# A minibinder at the strands and loops of a multiubiquitin domain protein

The target is a multiubiquitin domain-containing protein from Propionibacteriales, or possibly a single domain of it.

Target sequence: MITATTETQKGPKHEVNLDGDVQPWPNPTITVPEIRGLAGWGEDQPVVMVDLKTNDERDLREDEVIDLKPGRGFSKKVKFKRGAK

The binder is a minibinder of 74 residues, with this starting sequence: SKYRVEVTVEGYDVTLFIPRDDGEYLPRVVIFEDGEPIAMFRPKLRPEDVEGKSLSDIILHIIRITREWLRERQ

Folding the sequences together gives this model.
């Protein structure tokens, strides 16, 4: 009787801001590989989470599960010139 | 150094974050509605947009980019 189809997520969609590319996302959480896949970034691209009110960035670990909350965005980690070599 | 500029562009409240390290700018633009961030992007700055330009000129250039960005999304 009961279907094996699991009701994984219901309620409002979430949005993920990926360096200005805003995409819908069905879950309240996201992982770094999922961010890269949505954004079309390289498999090795380091990702930061951005507090959009302060511009504070936090490096994300590869195994991290991130809660999607208002005011969070995601960006490629960008280096400053001084540390190039 | 960190610079923060708050302006209105195309009717939106916009904050420009313009961090600078060792002569390189890494700007981010955040669009607000009702006090909440609803969008962000990184304006691309070419060497000719920065070299020999004042901070004011760079800010105006970013505002121009932001205006175009907003118009294309409407």
């Amino acid at each position: 009787m009961i279907t094996a189809t699991t009701e994984t997520q219901k309620g409002p969609k979430h949005e993920v801001n990926l360096d200005g590319d805003v995409q819908p996302w069905p879950n309240p959480t996201i992982t770094v590989p999922e961010i890269r896949g949505l954004a079309g970034w390289g498999e090795d691209q380091p990702v930061v989470m951005v507090d959009l009110k302060t511009n504070d960035e936090r490096d994300l670990r590869e195994d991290e599960v991130i809660d999607l909350k208002p005011g969070r965005g995601f960006s490629k980690k960008v280096k400053f010139k001084r540390g190039a070599k | 150094s960190k610079y923060r500029v708050e302006v209105t562009v195309e009717g939106y409240d916009v904050t420009l974050f313009i961090p600078r390290d060792d002569g390189e700018y890494l700007p981010r633009v955040v669009i607000f509605e009702d006090g909440e961030p609803i969008a962000m992007f990184r304006p691309k700055l070419r060497p000719e947009d920065v070299e020999g330009k004042s901070l004011s000129d760079i800010i105006l250039h970013i505002i121009r980019i932001t205006r175009e960005w907003l118009r294309e999304r409407q």

The site spans several target strands and loops. At the start, binder F17, V30, F32 and P37 meet the target's L52–N55 stretch, binder R28 and R42 form salt bridges with target E57, and binder D21 and L26 lie against the target's C-terminal loop around F80.

All structures and binding outcomes here are computed from modeled complexes, and none is measured. Each candidate carries mutations in the binder and is compared with the parent sequence, the best design up to that point.

## Strand 2 and the adjoining loop

T15V replaces a strand 2 threonine that has no lasting contact with the target. Modeling suggests that the binder gains affinity, and the mutation is kept. V15 makes no contact either, and binder D21 leaves target F80, so the contacts do not explain the gain. Valine's preference for strands may contribute.

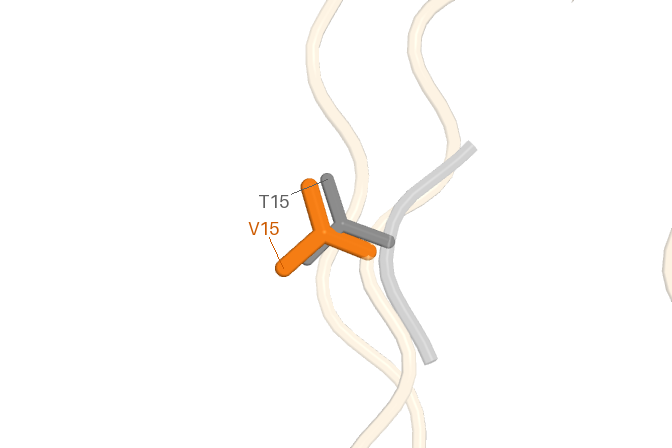
T15V, with no target residue near enough to draw; close-ups show old side chains in gray, new ones in orange and target residues in blue. Only one of the repeated predictions is pictured each time, with dashes for its possible hydrogen bonds; some don't hold up in repeat predictions, and the text doesn't count them.

R20K and D21N alter residues that only graze target F80 and K79, respectively. The complex is predicted to be tighter, and both mutations join the parent sequence. N21 rests against target F80 and A84, binder D22 forms a salt bridge with target R82, and binder E24 reaches F80. A neutral amide may suit this nonpolar patch better than a carboxylate, though the two mutations are not separated.

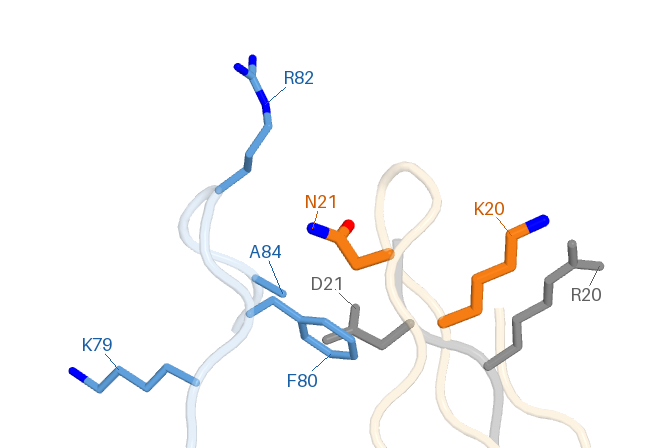
D21N and R20K with target K79, F80, R82 and A84.

D22Q and R42I replace the loop residues that pair with target R82 and E57. Predicted recognition is far poorer. No reliable binding arrangement emerges, possibly because both charge pairs are removed together.

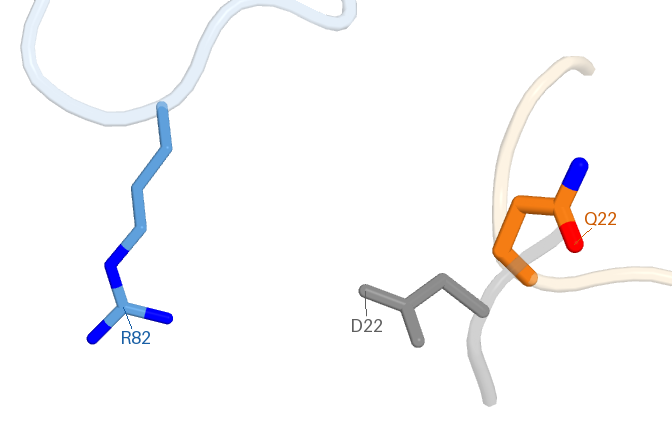
D22Q with target R82.

N21Y and D22W put aromatic rings where the parent sequence touches target F80, A84 and R82. This candidate is predicted to underperform it by a wide margin. W22 reaches F80, but Y21 finds no partner and binder E24 loses target F80 and K81. New contacts from binder K2 to target T54–D56 apparently cannot compensate for the disrupted polar pairing along the loop.

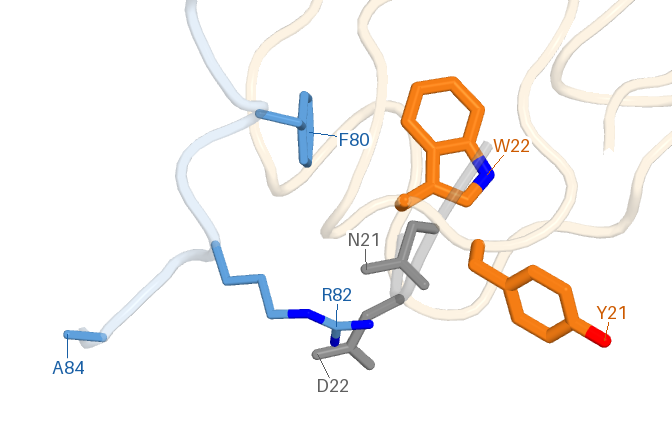
N21Y and D22W with target F80, R82 and A84.

## The face of the binder's sheet

L26F and F32Y change strand 3 residues that lie against target V78–F80 and K53, respectively. In the model, the pair seems to hurt binding severely. The binder shifts: F26 moves to target D19 and L52, Y32 makes no lasting contact, and the links to target R82 and A84 disappear. The larger side chains may not fit the original arrangement.

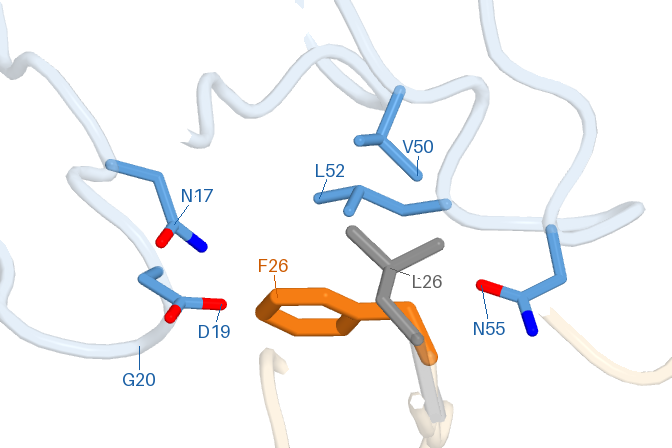
L26F, with the old binder laid onto the new pose, near target N17, D19, G20, V50, L52 and N55.

D22L comes with R28H. D22 pairs with target R82, while R28 touches target V50, hydrogen-bonds to N55 and S75, and forms a salt bridge with E57. Modeling suggests a large loss of affinity, and no dependable complex results. Histidine, shorter and mostly neutral, probably cannot sustain arginine's network, and leucine cannot pair with R82.

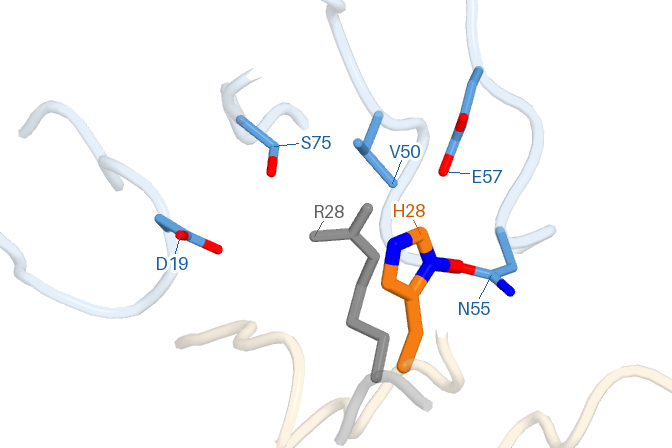
R28H with target D19, V50, N55, E57 and S75.

L26I alone changes the branching of the side chain that covers target V78, K79 and F80. The modeled complex is less tight. I26 retains only V78, and the binder's N21 contact with A84, D22 salt bridge and E24 hydrogen bond are lost, although its R42 gains target D19. In this parent sequence, the new shape seems to unsettle the target's loop.

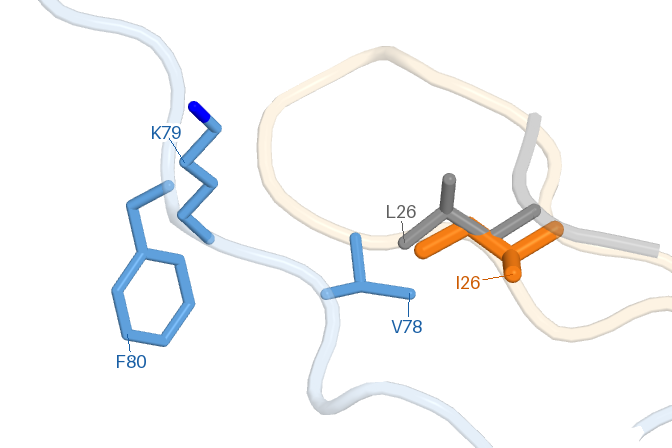
L26I with target V78, K79 and F80.

F17L and A39I replace a ring lying along target K53–N55 and an alanine that brushes target N17. Recognition is predicted to be much poorer, and the binder's placement is uncertain. Leucine may cover that stretch less well, or isoleucine may crowd the interface.

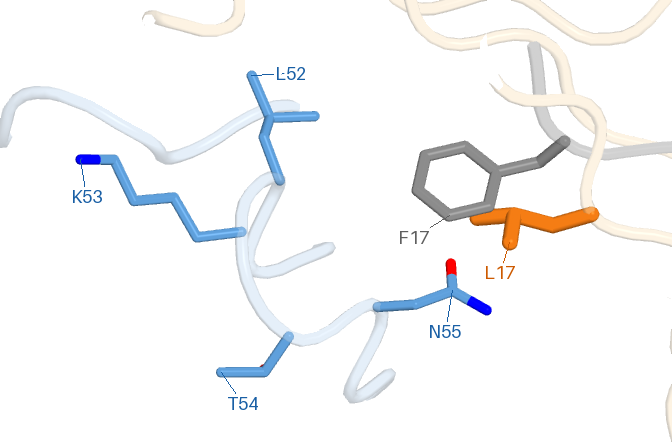
F17L with target L52, K53, T54 and N55.

## Position 42 and the nonpolar contacts

L26F is now paired with R42Q, changing the contact with target V78–F80 and the salt bridge to target E57. The candidate falls far below the parent sequence in predicted binding, with no convincing fit. Added bulk at 26, lost charge at 42, or both could be responsible.

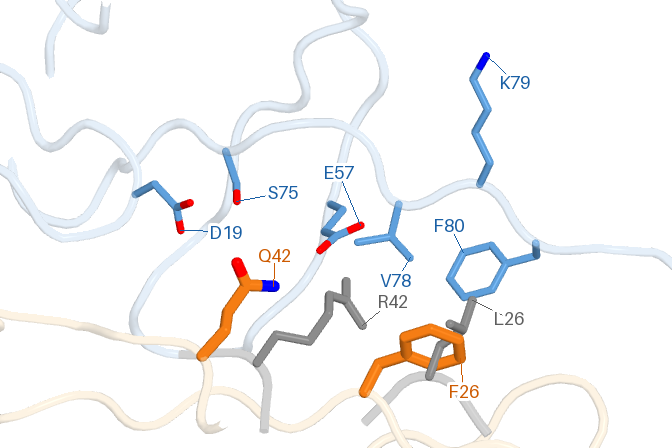
L26F and R42Q with target D19, E57, S75, V78, K79 and F80.

R42Y changes only the arginine paired with target E57. It seems to hurt predicted binding greatly, and the model cannot place the binder with assurance. A rigid, bulky ring is probably ill suited to the polar pocket near target D19, E57 and S75.

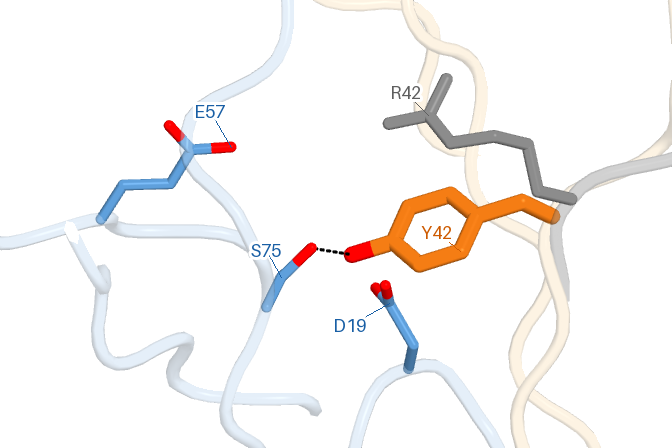
R42Y with target D19, E57 and S75.

F17G and K20L remove the ring beside target K53–N55 and a lysine that skims target F80. Modeling suggests that affinity drops sharply, leaving no well-defined complex. Glycine offers no side chain and tends to destabilize strands, making it the likelier cause, though it is not tested alone.

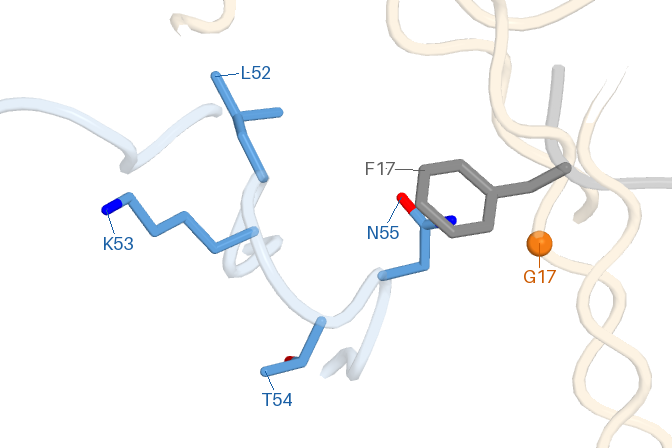
F17G with target L52, K53, T54 and N55.

D22G and L26R replace the partners of target R82 and V78–F80. The complex is expected to be far weaker, and its geometry is unresolved. The pair removes an acid and adds a positive charge beside a loop rich in lysine and arginine, which plausibly causes repulsion.

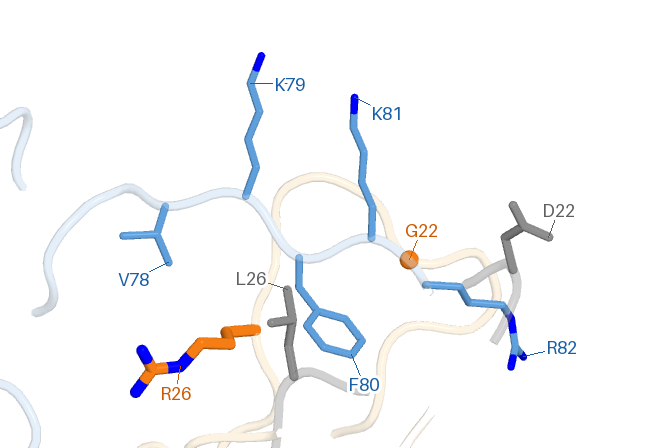
L26R and D22G with target V78, K79, F80, K81 and R82.

E24Q and R42D alter a glutamate that touches target F80 and hydrogen-bonds to the K81 backbone, and the arginine paired with target E57. Predicted recognition is essentially intact, and the parent sequence stays. Q24 disengages, and contacts with target R82 and A84 lapse. D42 hydrogen-bonds to target S75 and, through the backbone, to target D19, despite their like charges. These bonds may offset the losses, so the salt bridge at 42 appears replaceable.

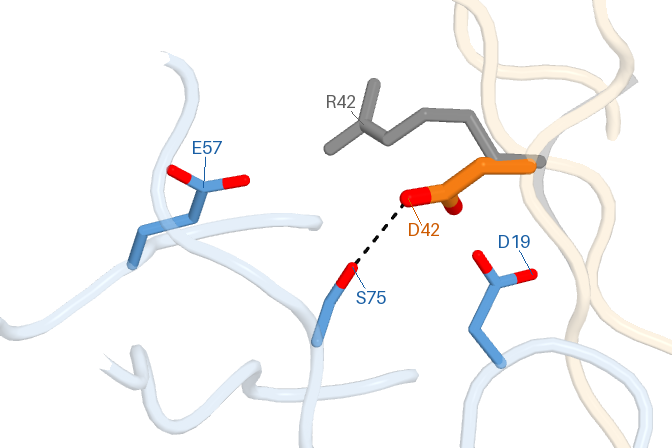
R42D with target D19, E57 and S75.

## The target's C-terminal loop and the binder's outlying positions

P19D and I38V change a strand 2 proline that lightly touches target N55 and F80, and a strand 4 residue without target contacts. The candidate is predicted to outbind the parent sequence and replaces it. Binder D19 now rests on F80, V38 remains out of contact, and binder L26 loses target K79. Removing proline may relax the strand, and an acid may complement the basic loop, but neither mutation is isolated.

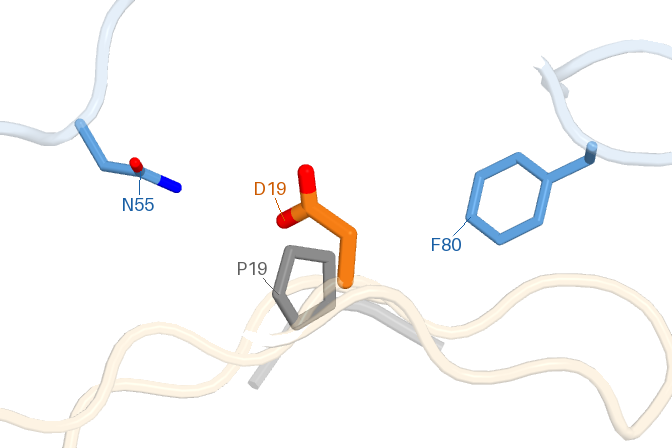
P19D with target N55 and F80.

L26I returns alongside I58V. Here L26 touches target V78 and F80, while I58, in the binder's helix, has no target partner. The pair seems to help modeled binding, and both are carried forward. I26 spans V78, K79 and F80, and V58 stays clear of the target. Since L26I alone was unfavorable earlier, its effect probably depends on the surrounding sequence, unless I58V supplies the gain.

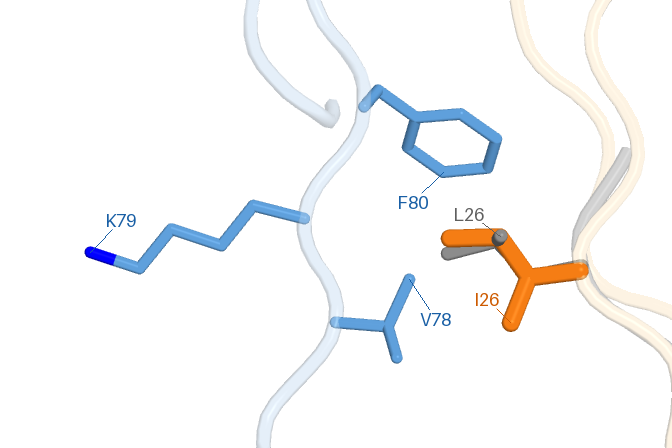
L26I with target V78, K79 and F80.

G23D and T66S change a loop and a helix position, neither in regular contact with the target. Modeling suggests that affinity is roughly retained, and neither is adopted. D23 takes over the salt bridge to target R82 from binder D22, and binder E24 gains a hydrogen bond to the R82 backbone. The charge pair seems merely to move.

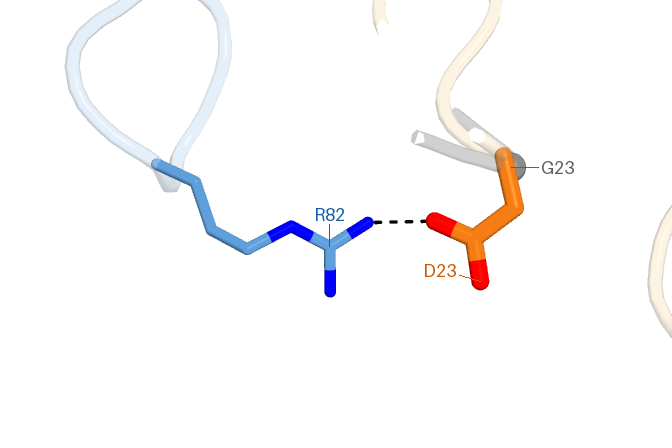
G23D with target R82.

E48S and V50T alter binder loop residues that do not engage the target. The modeled complex is about as tight as before, so the parent sequence stands. Neither new residue makes contact, which likely explains the indifference.

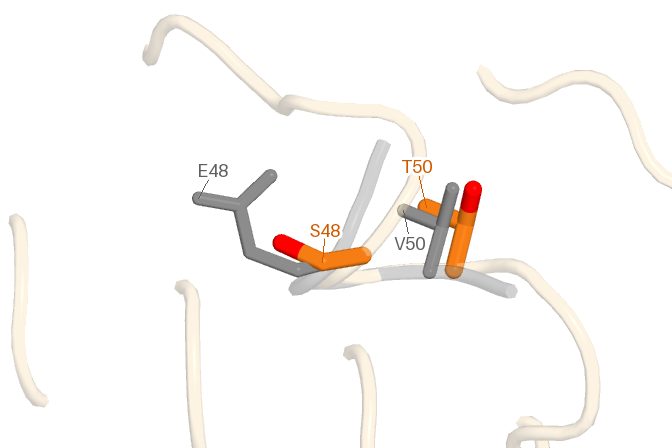
E48S and V50T, with no target residue near enough to draw.

N21E and I26Y replace an asparagine that touches target F80 and A84 and hydrogen-bonds to the G83 backbone, and the isoleucine across target V78–F80. Computed recognition is far poorer. E21 keeps only F80, Y26 loses K79, and binder D19 and E24 both leave F80. The glutamate side chain cannot donate a hydrogen bond as asparagine's can, and the ring may displace the loop.

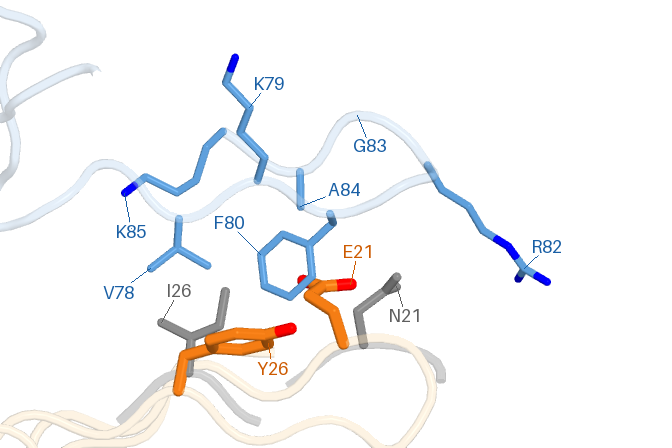
I26Y and N21E with target V78, K79, F80, R82, G83, A84 and K85.

G23D is combined with E48S, at two loop positions lacking target contacts. The candidate is predicted to match the parent sequence, which is retained. D23 again pairs with target R82, while S48 touches no target residue. Another acid apparently adds little where binder D22 already serves.

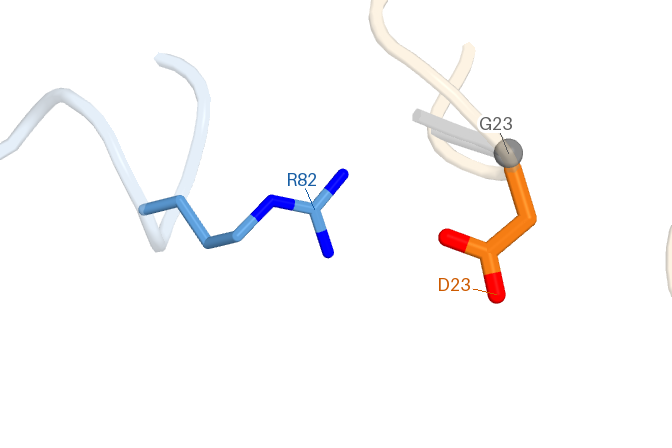
G23D with target R82.

## The complete interface

The best design carries T15V, P19D, R20K, D21N, L26I, I38V and I58V. It is predicted to bind far better than the starting design, with a confidently modeled interface.

Final sequence: SKYRVEVTVEGYDVVLFIDKNDGEYIPRVVIFEDGEPVAMFRPKLRPEDVEGKSLSDVILHIIRITREWLRERQ

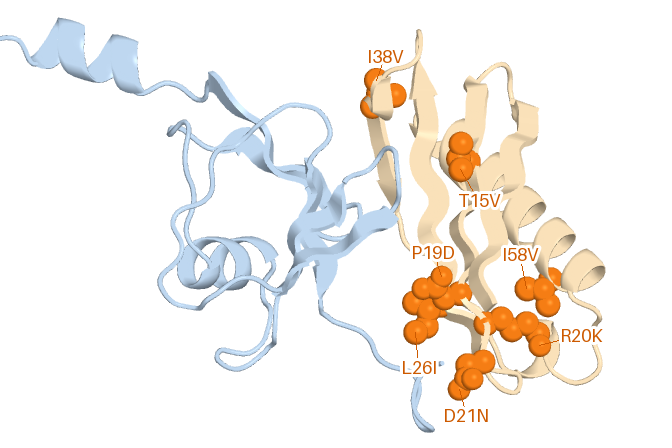
The final complex, with the target in pale blue, the binder in pale orange and side chains that differ from the start as orange spheres.

The predictions favor surrounding target F80 with binder D19, N21, E24 and a medium-sized aliphatic residue at 26, either leucine or isoleucine depending on context. Binder N21 and E24 also hydrogen-bond to that loop's backbone, and an acid at 22 or 23 answers target R82.

Across the sheet, the favored designs keep binder F17 against target T54 and N55, and binder R28 bonded to target N55, E57 and S75, though neither position is varied alone. Binder V30, F32, P37 and M40 cover the region around target L52 and K53, and binder E36 pairs with K53. Binder position 42 suits arginine, which finally bridges to target D19 and E57, while aspartate is tolerated alongside E24Q.

The models argue against tyrosine at 42. With less certainty, because these mutations come in pairs, they also disfavor aromatic rings at 21, 22 or 26, arginine at 26, smaller side chains at 17 or 28, and removal of the acid at 22.